# A helical minibinder on an AraC family transcriptional regulator

The starting design is an 80-residue, three-helix minibinder lying across the N-terminal helix and neighboring loops of its target, an AraC family transcriptional regulator. All structures and binding effects here are computed, and none is measured.

Target: MLRRARRLLLQHPCRRGWDGPQPHLWALSGGKTSASRWTGASSATKQQAARRTGTDRPVAALATRHPHGEHIRPHSHARAQLIHALTGVLTVVSAAGSWVVPAGRAVWMPENVVHRIQIAGDVAMRTLYLAPQVRPGLSGHCEVIEVSALLREAIVSATEIRLEYSNGGRDQRVMDLILDEIEVAPRLQLHVPLPRNSKLLRLCERMIAEPAEPVTLEGLARAMNTSGRTVARLFHREVGMSFGDWRRRMCLLLSLPRLASGVSILEVSLEHGYQSPSAFSAMFRRSLGVSPTEYLVSNV

Starting binder: SDDDNIVYSDEALDAIIARLQGAVDELDDALDAAEEPDEENEAVYPYFVYLLAAVRDYRFNGGSEEKFRAAMREYRLLTA

A model of the two together, with the target as the first chain:
Amino acid sequence: MLRRARRLLLQHPCRRGWDGPQPHLWALSGGKTSASRWTGASSATKQQAARRTGTDRPVAALATRHPHGEHIRPHSHARAQLIHALTGVLTVVSAAGSWVVPAGRAVWMPENVVHRIQIAGDVAMRTLYLAPQVRPGLSGHCEVIEVSALLREAIVSATEIRLEYSNGGRDQRVMDLILDEIEVAPRLQLHVPLPRNSKLLRLCERMIAEPAEPVTLEGLARAMNTSGRTVARLFHREVGMSFGDWRRRMCLLLSLPRLASGVSILEVSLEHGYQSPSAFSAMFRRSLGVSPTEYLVSNV
Amino acid sequence: SDDDNIVYSDEALDAIIARLQGAVDELDDALDAAEEPDEENEAVYPYFVYLLAAVRDYRFNGGSEEKFRAAMREYRLLTA
């Protein structure tokens, strides 16, 4: 099987583009990473993850650490996941899009979703593996959630619980609390939505790949061979927000990994076309409720 | 084609999933062991990951029949 696959893909390059669900939103991590090599999780981490997906217990937890610049290869699990970052920033990429998970937040991943992970800053990761249909009301979509102080401490406590914890005891009650808290957690808009219109999609992808390139609504209208009013309406209908709001969200999500890697607020603000750190900080506060400085002090 | 009308039993799907998982595991181990860039396995690895996900999702999670049939066409090419 593998030898035939190597022959088919290498001798017939058109098959390398076989149209599986491969997201082209790779650029949200700051462009191509040709210097970085894809890595699997360590052998120990892969074994611990396999045990958590193979248990008969409804919830299992795993604590891992990931150095800055790590790239975890595409994979999937038979269990749904909640991936919580205690430190740093992780970017999760799936066929549905890219999800930026800053410190103090988590991403929900349904079972069998193929995803890959990029690490910015040193990440202390806490992963929950949930049995299929443990809570039927849990989302069928990838989403970022707020992690309350209660949920965070319950997740941290869960990583110290034995895989084969007793039914009806304290450890089961911790796991049940976690499930309740996930269900009611506020959802966050830490995803860059994309249009269905193919020409507009390619323009959005280029903006994500080249965030320093200035693009105006008028420039977008010219590229679409239409009026500013027409393209603004099309963009809002297909994306669900204004072009200006979309650009701000794109800039926010591209900035988080850069800040986590230690790039200065001044440098990050200039990279995204802001006139000053104060203009960037105003946008950042509007989006996350705190300044970049306050964010870095509180979540480092 | 007649291949798109094949009905797969649960046992047949489980056997296919096991073979695809074995291929993913072998490629993952080879990529971890590589001391230099491995272009061949880097190109092949995501192909098997997406095949496995499409078949598993159909078998257990009510996944898209269209994606499953596309994956099974590729799988038959690999096993012919």

The binder's second helix runs from the target's R6 and L9, past W18 and P74, to N112. Its first helix meets target M1, L2 and R73, and its third reaches M1, R15 and W18. Each mutant is compared with the parent, the best design so far.

## Around the target's N-terminus

The first mutant combines L31M and F48I. Binder L31 rests against target R73, and F48 against M1, L2 and A5. Following these replacements, the complex is predicted to be less stable. No reliable pose emerges. Isoleucine may cover less of this nonpolar patch than a phenyl ring, but the flexible methionine could also be responsible.

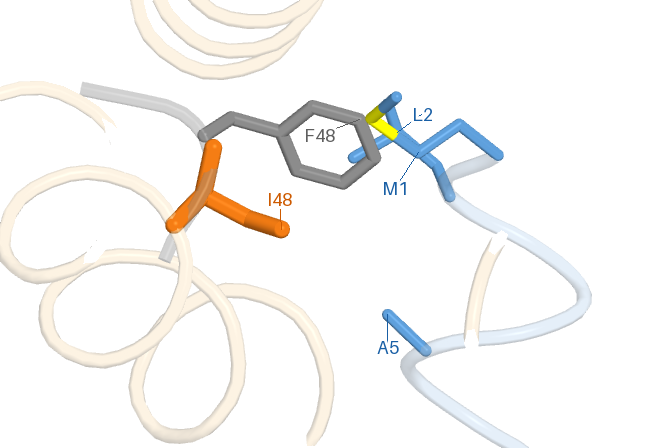
Binder F48I beside target M1, L2 and A5, with the old side chain gray, the new one orange and target residues blue. Only one of the repeated predictions is pictured each time, with dashes for its possible hydrogen bonds; the discussion ignores those that don't recur across predictions.

R19F changes a first-helix arginine that lies against target M1. It leaves a weaker predicted binder, whose placement is uncertain. A ring might seem a suitable partner for methionine, and the contacts do not explain the loss.

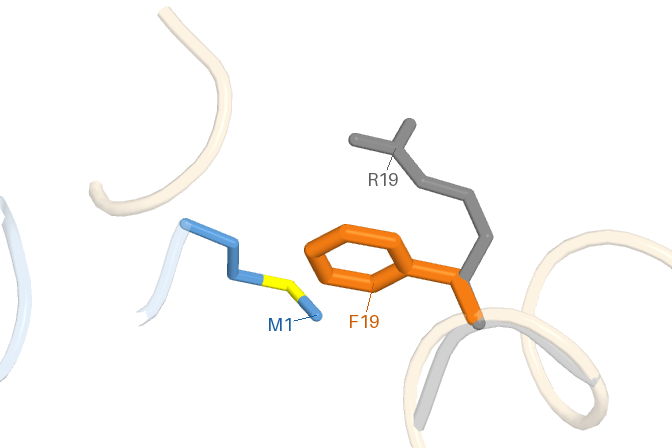
Binder R19F near target M1, with the mutant laid onto the parent's pose.

E74R and T79N both alter the third helix. Binder E74 forms a salt bridge with target R15 and touches W18, while T79 grazes M1 and R4. The prediction for this pair is probably no real difference in affinity. R74 keeps the W18 contact without the salt bridge, and N79 remains peripheral, with small contact shifts along the second helix. The bridge appears dispensable, perhaps because water competes for both charges.

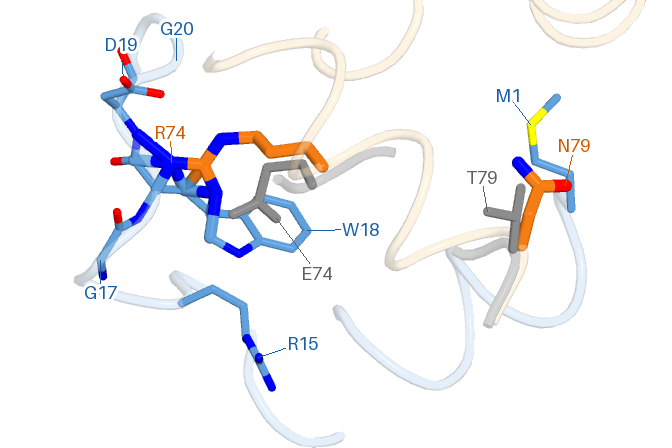
Binder E74R and T79N with target M1, R15, W18 and nearby residues.

The next mutant pairs V44A with T79R. Binder V44 sits against target A5, R6 and L9, and T79 only brushes the target. Following both replacements, the modelled complex is about equally stable. A44 barely reaches R6 and L9, and R79 finds no lasting partner. Valine's packing thus seems to contribute little, and the parent is retained.

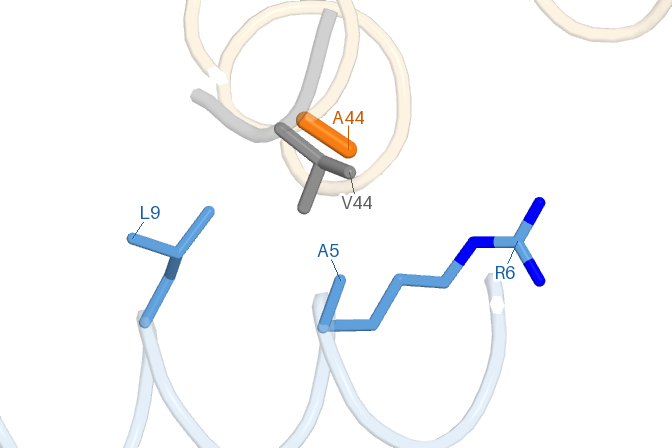
Binder V44A beside target A5, R6 and L9.

## The loops bearing W18 and P74

Y45H and Y50K replace two tyrosines of the second helix. Binder Y45 lies on target R73 and P74, hydrogen-bonding to the P74 backbone, while Y50 lies on W18 and P21. The pair leaves a weaker binder in the prediction, with no dependable pose. Lysine is a poor substitute for a flat ring against tryptophan and proline, although this mutant cannot separate the two effects.

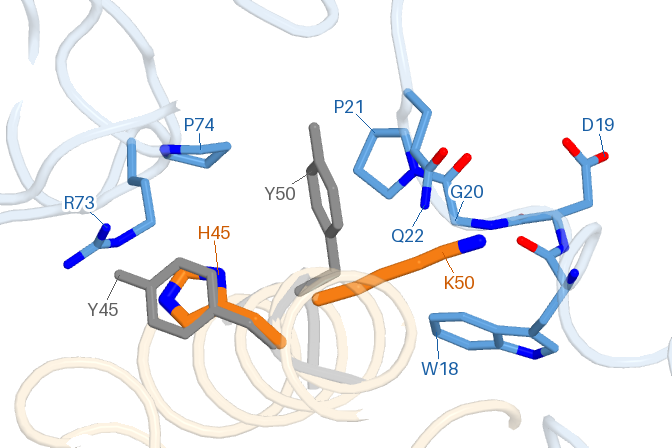
Binder Y50K and Y45H near target W18, P21, R73 and P74, with the mutant laid onto the parent's pose.

Y50Q changes only the tyrosine facing target W18 and P21. The computed verdict is a probable loss in affinity. Again the binder has no well-defined position. Since a neutral polar side chain also fares poorly, the likely cause is loss of the aromatic surface.

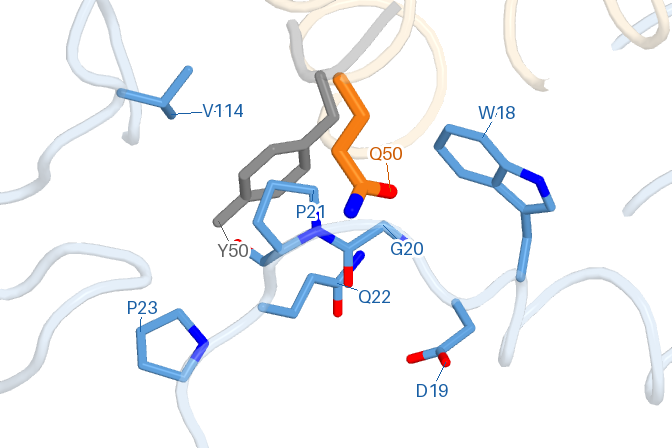
Binder Y50Q near target W18, P21 and V114, with the mutant laid onto the parent's pose.

Y45H returns, now with P46L. Binder Y45 contacts target R73 and P74, whereas P46 has no steady partner. Following these replacements, the complex is predicted to be far more stable, and this mutant becomes the parent. H45 retains R73 but gives up P74, and L46 packs against P21 and P74. Elsewhere, binder E40 gains a salt bridge with target R6, V49 shifts from target P74 to H75, and R56 reaches target A78.

Leucine plausibly fills a nonpolar gap between the two target prolines, and removing the binder's proline may regularize its helix. Neither replacement is tested alone, so the credit belongs to the pair.

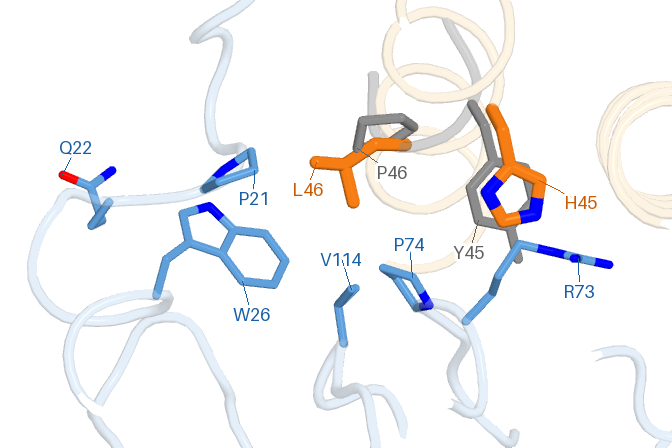
Binder Y45H and P46L among target P21, W26, R73, P74 and V114.

## Along the second helix

Y47E and R56N come next. In the new parent, Y47 covers target A5, L9 and W18, while R56 hydrogen-bonds to S76 and N112 and lies along H77 and A78. Together they leave a much weaker predicted binder, with no trustworthy pose. Glutamate would put charge on a hydrophobic patch, and asparagine probably lacks arginine's reach. Either could account for the loss.

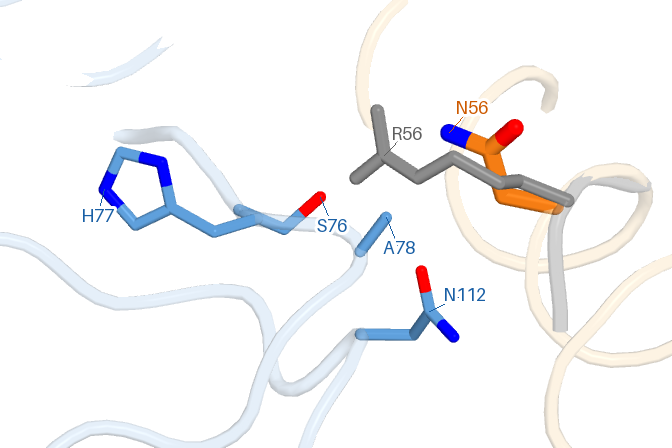
Binder R56N near target S76, H77, A78 and N112, with the mutant laid onto the parent's pose.

D57Q alters an aspartate that touches and hydrogen-bonds to target N112. Predicted affinity is probably unchanged. Q57 preserves both interactions, suggesting that a neutral hydrogen-bonding group serves as well as a charged one. The parent stays.

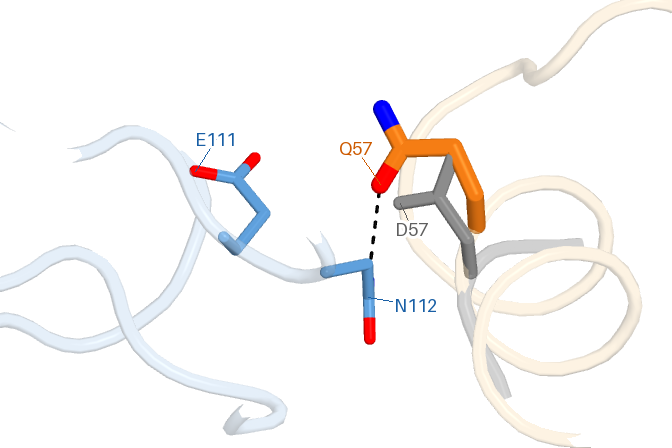
Binder D57Q beside target E111 and N112.

D28S is combined with Y50F. Binder D28 engages target R73 through a salt bridge and a backbone hydrogen bond, and Y50 now spans target W18 through P21, plus V114. Following the two replacements, the computed complex is less stable. S28 hydrogen-bonds to target K46 instead of R73. F50 keeps W18, P21 and V114, loses D19 and G20, and, like binder L46, reaches W26. With the ring preserved, the lost R73 pairing is a plausible cause, but the missing tyrosine hydroxyl may matter too.

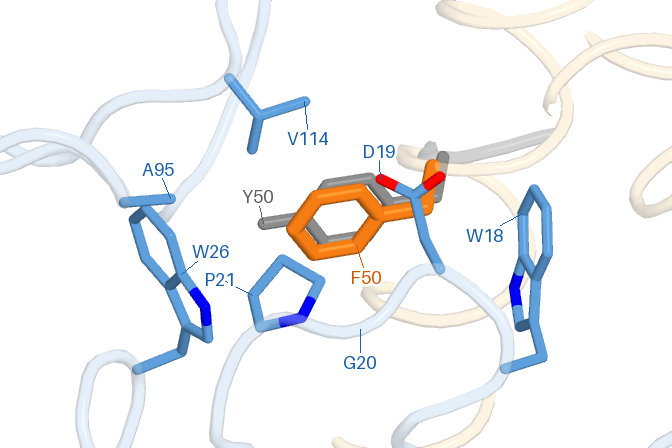
Binder Y50F among target W18, P21, W26 and V114.

A43D and N61E add acids at opposite ends of the interface. Binder A43 scarcely touches target L9, and N61 rests on E111 and P132. The pair leaves a far weaker binder in the model. D43 forms salt bridges with target R16 and K32, while E61 sits close to the like-charged E111. Repulsion there may dominate, or aspartate may be costly to accommodate near L9. New salt bridges evidently do not guarantee a predicted gain.

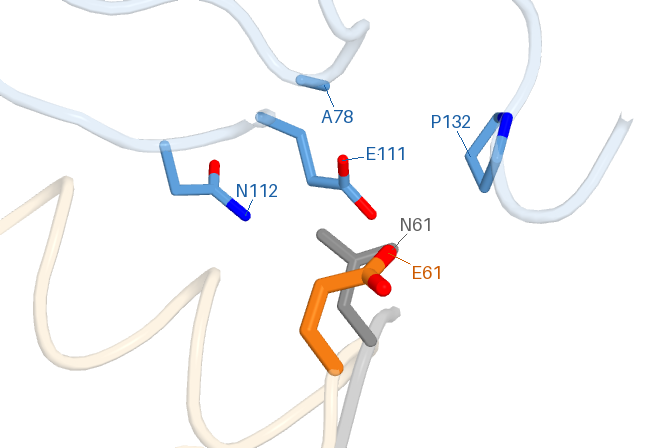
Binder N61E near target A78, E111, N112 and P132.

## The flanking helices and the N-terminal patch

L20I and A71P affect the first and third helices. Binder L20 skims target M1, and A71 touches W18. The expected result is probably no real change in affinity. Both new residues keep those contacts. Elsewhere, binder A23 and R56 gain packing, while the E40 salt bridge, the D57 hydrogen bond and Y47's contact with target A5 disappear. These shifts may offset one another, and neither replacement is kept.

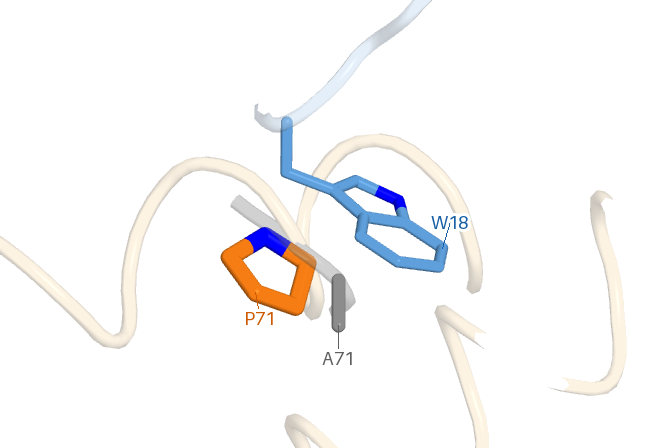
Binder A71P beside target W18.

E66R reverses the charge of a third-helix residue with no stable target contact. Following this replacement, the predicted complex is more stable, and the mutant becomes the parent. R66 forms a salt bridge with target D19. Binder R56 also settles against target N112, and Y50 leaves G20. The gain most likely comes from turning a potentially repulsive acid into a partner for the target's aspartate.

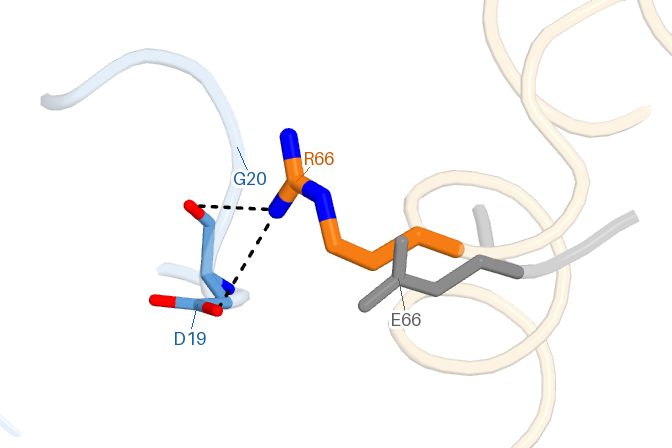
Binder E66R beside target D19 and G20.

F48R replaces the ring lying on target M1, L2 and A5. It leaves a weaker predicted binder. R48 makes no persistent contact, and binder R19, E26 and L27 lose their hold on M1 and L2, although E42 gains a salt bridge with target R73. Together with the mutant containing F48I, this suggests that a broad nonpolar ring helps seat the target's N-terminus.

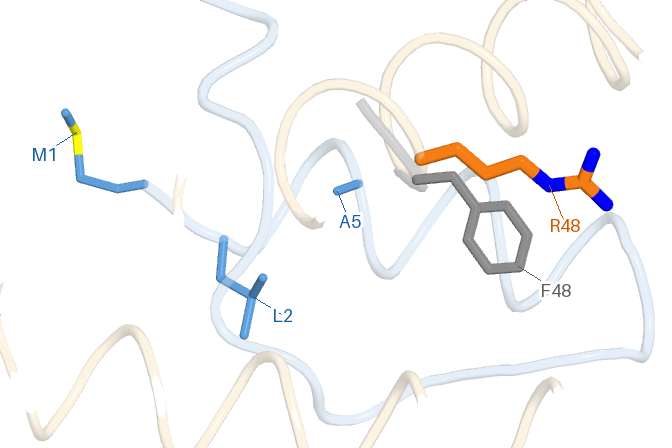
Binder F48R near target M1, L2 and A5.

## The interface as a whole

The best design carries Y45H, P46L and E66R. It is predicted to bind far better than the starting design, with a confidently modelled interface.

Final binder: SDDDNIVYSDEALDAIIARLQGAVDELDDALDAAEEPDEENEAVHLYFVYLLAAVRDYRFNGGSERKFRAAMREYRLLTA

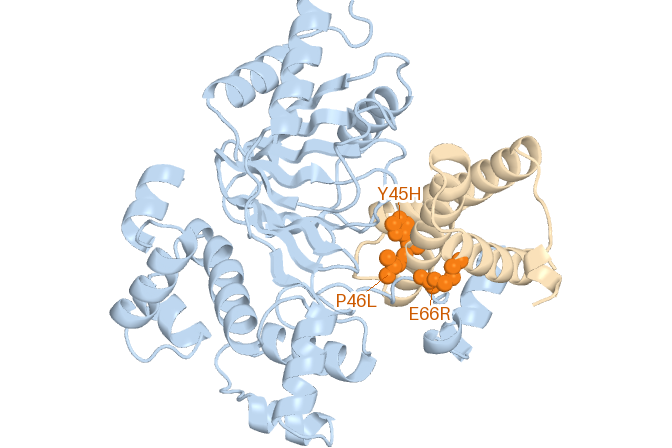
The final complex, with the target pale blue, the binder pale orange and side chains that differ from the start as orange spheres.

The predictions favor a largely nonpolar second helix with well-matched charges around it. Single replacements give the clearest guidance: a ring at binder position 48 for target M1, L2 and A5, another at 50 for W18 and P21, arginine at 66 for D19, and retention of R19 beside target M1.

Paired replacements support histidine at 45 with leucine at 46, facing target R73 and P74. They also suggest keeping binder Y47 on the target's nonpolar patch, an acid at 28 for R73, and the long R56 for S76 and N112. Binder positions 44, 57, 74 and 79 tolerate the replacements tried.

The predictions disfavor polar or charged substitutes for the rings at 48 and 50. With less certainty, they also warn against acids at binder positions 43, 47 and 61, the last of which faces target E111.